# Designing a nanobody against a DUF493 family protein

This site asks one binder to handle two kinds of chemistry: a proline-rich loop, offering mainly nonpolar rings and backbone groups, and a set of strands where hydrophobic side chains lie beside positively charged ones. The target is a DUF493 family protein from a Myxococcales bacterium, and the binder is a nanobody. All structures and outcomes here are computed predictions, not laboratory measurements.

Target sequence: MTSTPTPPHPRTAPSRDALLAVHDFPGEFIIKVFGPGPEQSDFNTRAAALAREVIRDEARITTRERVTPSGAKVCVTLEMHVLTVEEVEQVYARLYTLRDLLMIL

Starting nanobody: QVQLVESGGGLVQAGGSLRLSCAASGSISSLNVMGWYRQAPGKQRELVAAITTLGGLEYADSVKGRFTISRDNAKNTVYLQMNSLKPGDTAVYYCNLTQERDDDLYSYWGQGTQVTVSS

Here is the predicted structure of the unmutated complex.
Amino acid sequence: MTSTPTPPHPRTAPSRDALLAVHDFPGEFIIKVFGPGPEQSDFNTRAAALAREVIRDEARITTRERVTPSGAKVCVTLEMHVLTVEEVEQVYARLYTLRDLLMIL
Amino acid sequence: QVQLVESGGGLVQAGGSLRLSCAASGSISSLNVMGWYRQAPGKQRELVAAITTLGGLEYADSVKGRFTISRDNAKNTVYLQMNSLKPGDTAVYYCNLTQERDDDLYSYWGQGTQVTVSS
């Protein structure tokens, strides 16, 4: 009976005030980015590259990925050591340019 | 296992206000998005508003300036303040929680609450 629409994926990054309220800077920050799986796209590569355009120091970012059990999606996990809230804001801004983005958490 | 309990729906005159609440319980991850969808008869369910645990927001264009979503992370509860209601806002409103677990997304839906706006 019920249709099940695609779950929402907010297109507005967290506010600076919200980020500062729950995180310390410098500090650790994890973002999970969901998109089409590697058999259908190069989303995983593009998402990791965008984050690394902001966090250029290889020692401060680890990217890993897991294809979901259905095979249709990939989760790209960005584990970052961020120096400022601005770095987080810039990562979100870059990631929201991904047209095939399903969700960022 | 997640359960969603919605409240606050009802009948209201055009121009009036309602406040919807949705409390989530069960195994809830720290990274999630909660939000409200609505479905009017003969139409597809559409996003109304959503908010992440970090405060990322989205609103449908048709409700911007009139509806405000907020959440209490300690209670895993999301609220929708609906002001300046119009007959076109009449619909069943559904709460959704979508969370990450083991690098996958899981979505849960409430049963829905009817909002009826009379002229």
């Amino acid at each position: 009976m019920t249709s099940t629409p695609t779950p929402p994926h907010p297109r507005t990054a967290p506010s600076r005030d919200a980020l500062l309220a729950v995180h310390d800077f410098p500090g650790e920050f994890i973002i999970k980015v969901f998109g089409p799986g590697p058999e259908q796209s190069d989303f995983n590569t593009r998402a990791a590259a965008l984050a690394r355009e902001v966090i250029r120091d290889e020692a401060r970012i680890t990217t890993r990925e897991r294809v979901t059990p259905s095979g249709a999606k990939v989760c790209v996990t960005l584990e970052m050591h961020v120096l400022t809230v601005e770095e987080v804001e810039q990562v979100y801004a870059r990631l929201y340019t991904l047209r095939d983005l399903l969700m960022i958490l | 296992q997640v359960q969603l309990v919605e409240s606050g729906g009802g009948l209201v005159q055009a121009g009036g206000s309602l406040r919807l609440s949705c409390a989530a319980s069960g195994s809830i991850s720290s990274l999630n998005v909660m939000g409200w969808y609505r479905q009017a008869p003969g139409k597809q369910r559409e996003l109304v508003a959503a908010i992440t645990t970090l405060g990322g927001l989205e609103y449908a264009d048709s409700v911007k300036g009139r509806f405000t979503i907020s959440r209490d992370n300690a209670k895993n509860t999301v609220y929708l303040q609906m002001n300046s209601l119009k007959p076109g806002d009449t619909a069943v409103y559904y709460c959704n929680l979508t969370q990450e677990r083991d690098d996958d997304l899981y979505s849960y839906w409430g049963q829905g609450t009817q909002v009826t706006v009379s002229s």

Numbering runs sequentially along each chain, not by an antibody scheme. Residues belong to the binder unless marked as the target's.

Initially, framework residues Y37, R45 and W109, together with CDR2, lie along the target's proline-rich loop. CDR3 covers the strands, and V33 in CDR1 touches both regions. Each round mutates the baseline, meaning the best design so far.

Round 1. T98D scores below the baseline. In CDR3, threonine rests against target P7 and M103, whereas aspartate keeps only M103. Placing a charge among these nonpolar side chains probably carries a desolvation cost. The mutation is dropped.

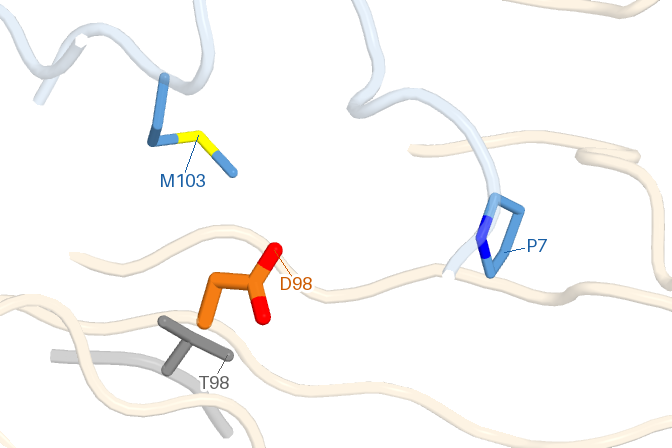
T98D beside target P7 and M103, with the old side chain gray, the new one orange and target residues blue. Each close-up shows one of several predicted models, with close polar atoms joined by dashes; the text follows the consensus of the predictions, so the two can differ.

Round 2. L57I+T98K underperforms in silico. CDR2 position 57 loses its backbone hydrogen bond to target T12, while K98 keeps target M103 and trades P7 for H9 and P10. Either the lost bond or a charge in nonpolar surroundings could be responsible. Neither mutation is kept.

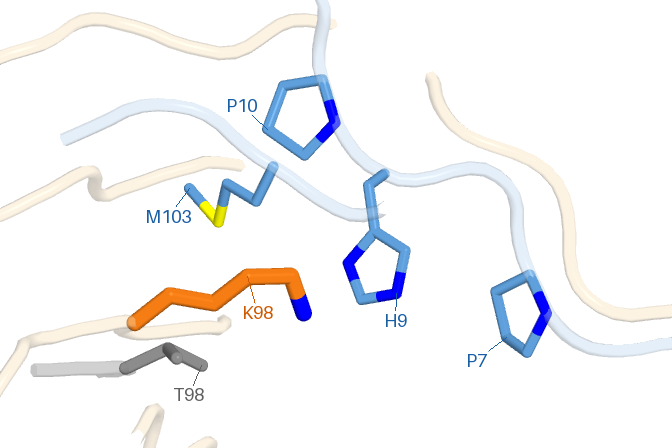
T98K with target P7, H9, P10 and M103.

Round 3. With G55V+D103G+L105V, predicted affinity falls sharply. The complex cannot be modelled reliably, so the new contacts are unknown. Previously, D103 formed salt bridges with target K32 and R64, L105 lay against target F34 and M103, and G55 in CDR2 grazed target P14. Removing CDR3 anchors is a plausible cause, and the baseline stands.

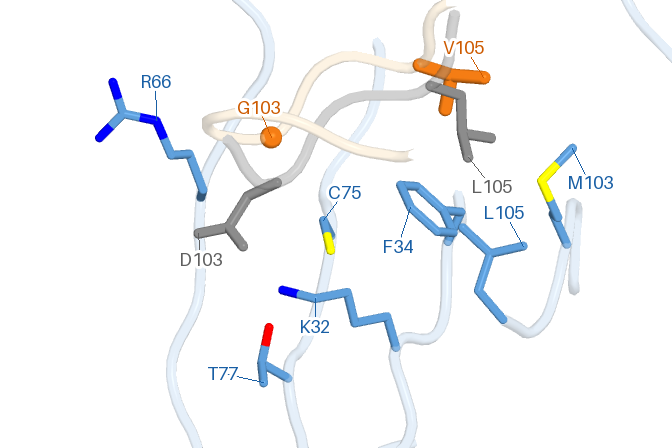
D103G+L105V with target residues including K32, F34, R66 and M103.

Round 4. L31R raises predicted affinity. Leucine in CDR1 hardly reaches target L105, but arginine lies against target F29 and hydrogen-bonds to the backbone of target I30. Its length and hydrogen-bond donors seem well suited to this strand. L54 also gains a backbone hydrogen bond with target S15 and contact with target L19. L31R enters the baseline.

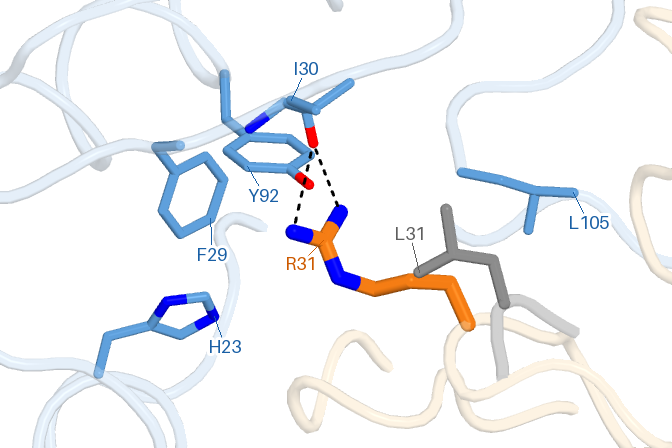
L31R with target H23, F29, I30, Y92 and L105.

Round 5. The V33Y variant is expected to be a weaker binder. Tyrosine retains valine's contacts with target P10 and M103, adding target H9 and a hydrogen bond to the target P8 backbone. However, Y37 loses its hold on target P5 and T6, and R31 leaves target F29. The bulky ring may gain contacts at its neighbours' expense, and valine stays.

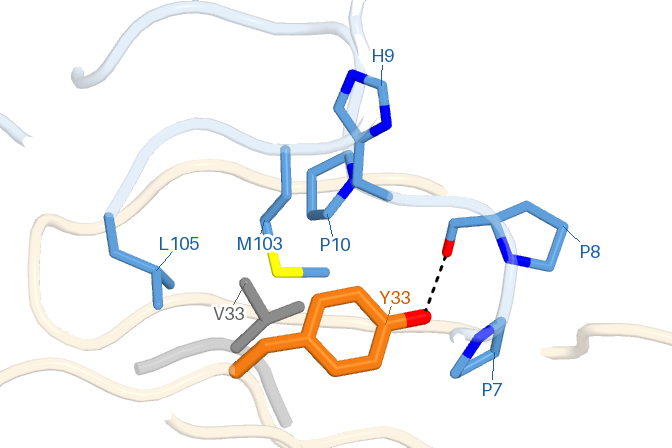
V33Y with target P7 through P10, M103 and L105.

Round 6. R31E+V33A scores below the baseline. Glutamate cannot donate arginine's hydrogen bond to the target I30 backbone, and it also loses target F29. Alanine keeps target M103 but no longer reaches target P10. Both CDR1 mutations remove contacts, so either may contribute, and both are discarded.

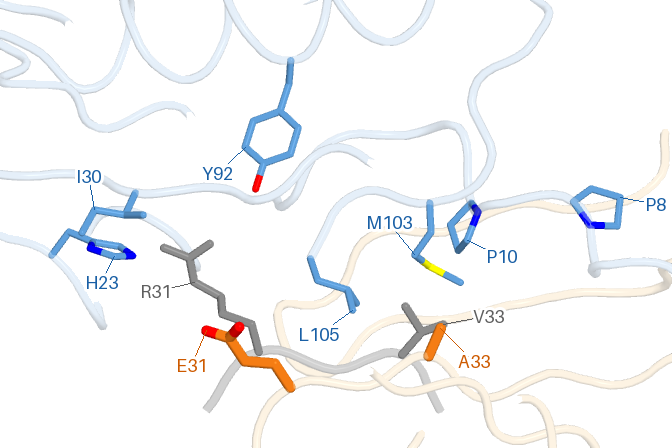
R31E+V33A with target residues including P10, I30, M103 and L105.

Round 7. I51T+T52S+T98G lowers predicted affinity. Position 51 is marginal to the interface before and after. S52 gives up threonine's packing against target P10, and G98 has no side chain to fill the space by target P7 and M103. The binder shifts, possibly for lack of this support, and Y37 and R45 leave target P5. The baseline is unchanged.

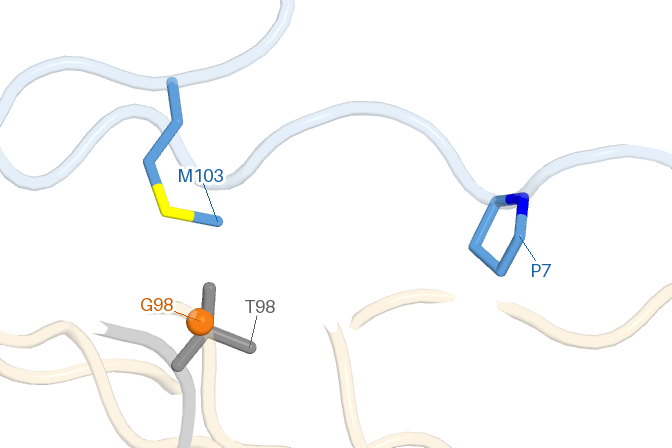
T98G with target P7 and M103.

Round 8. T53S+L57T outperforms the baseline in silico. Local CDR2 contacts do not explain why: position 53 has no stable target partner in either form, and position 57 keeps its backbone hydrogen bond to target T12. Elsewhere, R31 trades packing against target F29 for I30 and K32, and gains a hydrogen bond to the target L105 backbone. Both mutations carry forward.

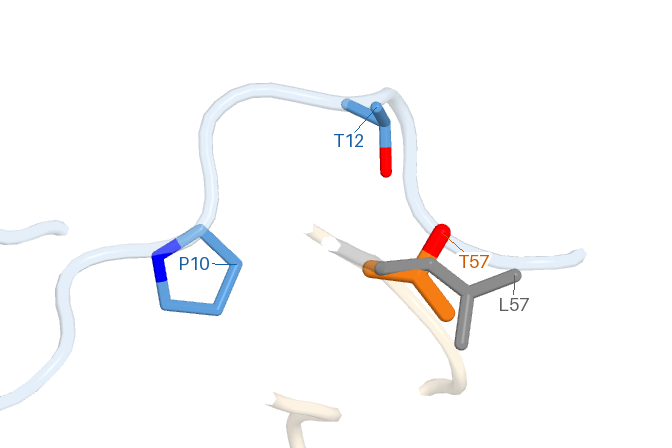
L57T with target P10 and T12.

Round 9. D104E+Y106H leaves predicted affinity about the same. In CDR3, position 104 exchanges contact with target T68 for a salt bridge to target R66, while position 106 has no lasting contact either way. Hydrogen bonds lost by Y37 and T57 may offset the new bridge. Neither mutation is adopted.

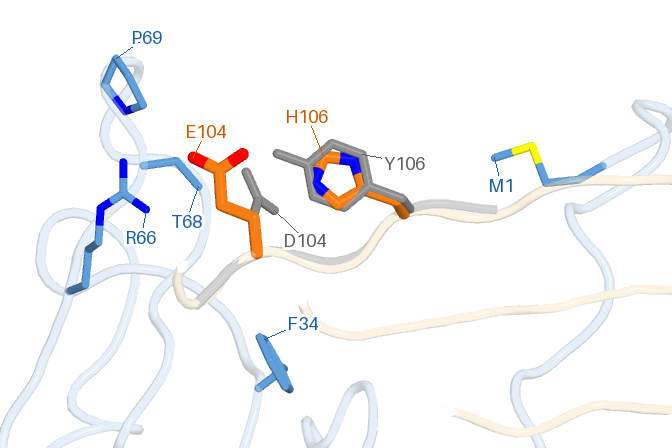
D104E+Y106H with target residues including R66, T68 and P69.

Round 10. D104E+Y108V scores roughly level with the baseline. This time E104 leaves target T68 and only brushes target F34, R66 and P69, so its salt bridge appears unreliable. Neither residue at CDR3 position 108 engages the target steadily. The baseline is retained.

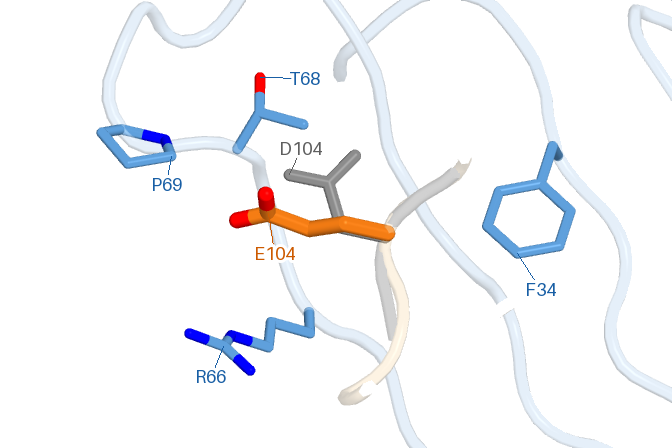
D104E with target F34, R66, T68 and P69.

Round 11. N32Q+G56L+E58S scores far below the baseline. Position 32 remains peripheral, and S58 loses glutamate's packing against target P10. Where glycine only skimmed the target, L56 presses against target P14, L19 and Y92, while L54 loses target S15 and L19. The new leucine may displace L54, although its effect is not isolated. All three are dropped.

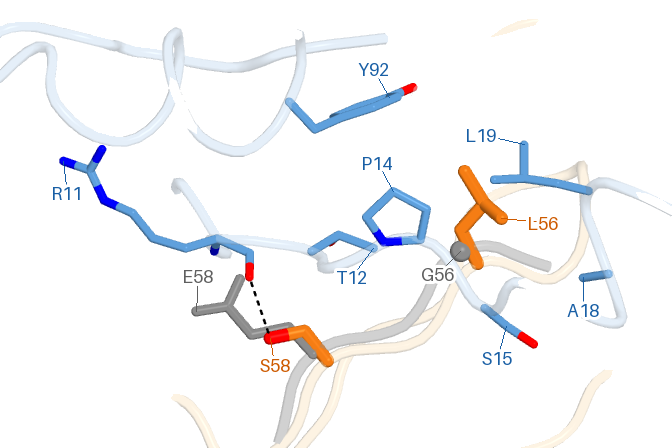
G56L+E58S, with the old binder laid onto the new pose, near target residues including P14, S15, L19 and Y92.

Round 12. R31N is expected to give a much weaker binder. Arginine hydrogen-bonds to the backbone of target I30 and L105 and lies against both, as well as target K32. Asparagine retains only packing with target L105. Although it can donate hydrogen bonds, it is probably too short to reach these partners. R31 stays.

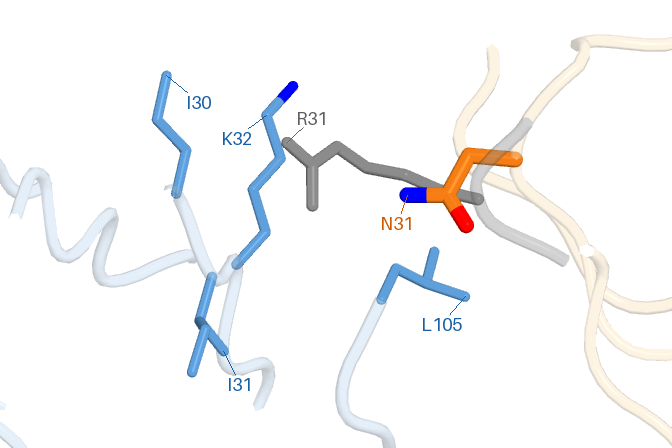
R31N with target I30, I31, K32 and L105.

Round 13. With S53T+G56A+T98I, predicted affinity rises. A56 sets a methyl group against target P10, I98 keeps target M103 while exchanging P7 for P8, and the restored T53 just grazes target A18. R31 also rearranges, gaining target H23 and F29 but losing its bond to the target L105 backbone. Modest nonpolar additions plausibly suit the prolines, though no single mutation can be credited. All three join the baseline.

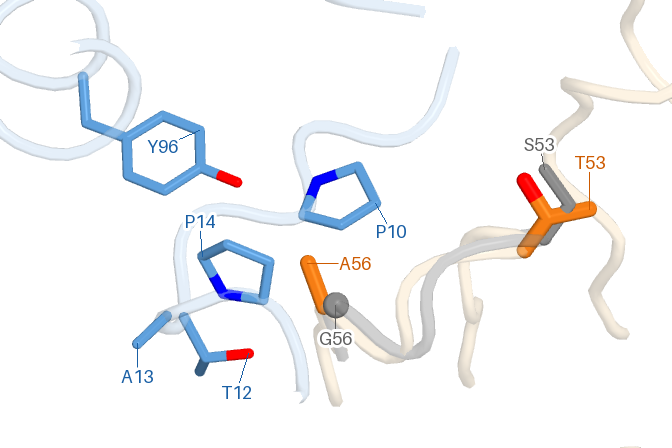
S53T+G56A with target P10, T12, A13, P14 and Y96.

Round 14. R31L+E100Y+D103G underperforms by a wide margin in silico. L31 cannot make arginine's hydrogen bonds to target H23 and I30. Y100 still touches target K32 and F34 but loses the salt bridge, and G103 forfeits the bridges to target K32 and R64. The binder shifts, suggesting that packing alone does not replace these polar anchors. None is kept.

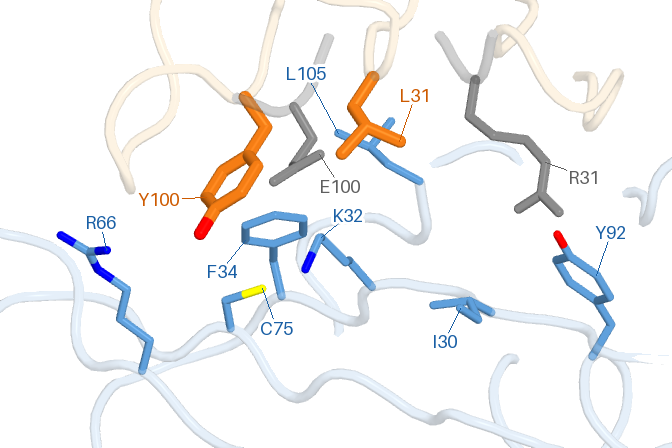
R31L+E100Y with target residues including I30, K32, F34, C75 and L105.

Round 15. Predicted affinity falls with E58R+I98W. E58 runs along target P8, H9 and P10 and hydrogen-bonds to the target H9 backbone, whereas arginine retains only packing with that histidine. W98 adds target P7 to isoleucine's contacts, but R31 loses its bond to target H23. Lost contacts or tryptophan's bulk could explain the result, and the baseline stands.

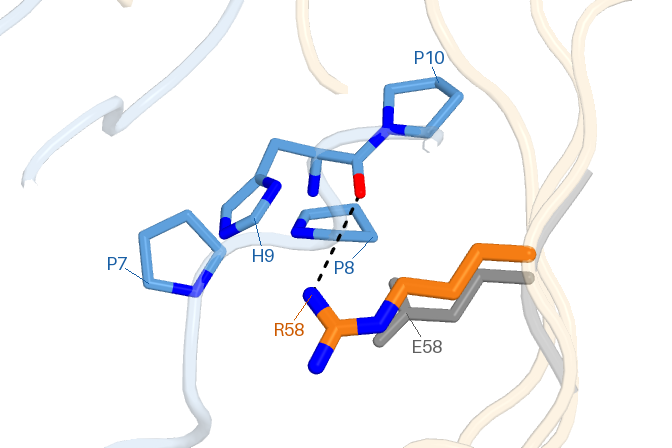
E58R with target P7, P8, H9 and P10.

Round 16. E100L+D102N+L105R scores far below the baseline. No dependable binding geometry emerges, so only the old contacts offer clues. E100 paired with target K32, the D102 backbone bonded to target R66, and L105 covered target F34 and M103. Removing two acids and adding arginine probably suits this basic, partly hydrophobic surface poorly. The mutations are discarded.

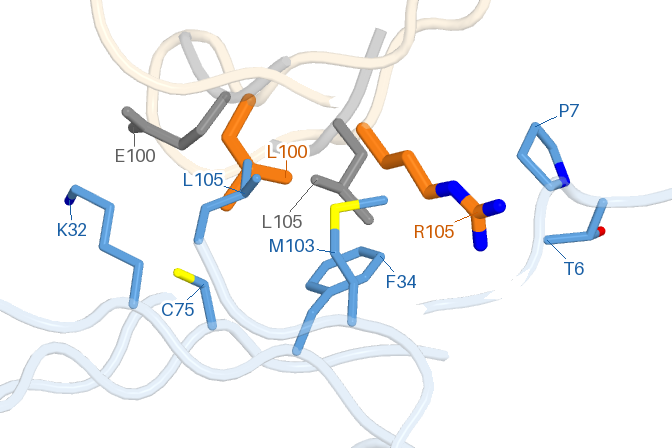
E100L+L105R with target residues including K32, F34, C75 and M103.

The best design overall comes from round 13 and differs from the start by L31R+G56A+L57T+T98I. It is expected to be a much stronger binder than the starting nanobody, and its interface is modelled with confidence.

Final nanobody: QVQLVESGGGLVQAGGSLRLSCAASGSISSRNVMGWYRQAPGKQRELVAAITTLGATEYADSVKGRFTISRDNAKNTVYLQMNSLKPGDTAVYYCNLIQERDDDLYSYWGQGTQVTVSS

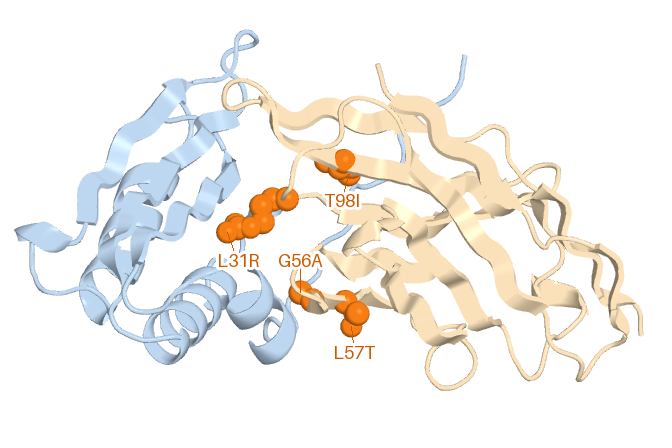
The whole final complex, with the target pale blue, the binder pale orange and side chains that differ from the start as orange spheres.

Against the target's strands, the predictions favor a long hydrogen-bond donor at position 31, where arginine reaches the target I30 backbone and is supported by two single-mutation comparisons. They also favor acidic E100 and D103 facing the basic patch of target K32 and R64, with hydrophobic L105 over target F34 and M103, although that evidence comes from combined mutations. Positions 104, 106 and 108 appear more tolerant.

Along the proline-rich loop, the favored design uses compact side chains: V33, T52, A56 and I98. It preserves hydrogen bonds from Y37, E58 and the backbones of L54 and T57, with L54 also resting against target L19 and Y92. The predictions argue against shortening R31, stripping acids from CDR3, placing a charge at 98 or putting tyrosine at 33. Less directly, they also disfavor bulk at 56, replacing E58, and either extreme of size at 98.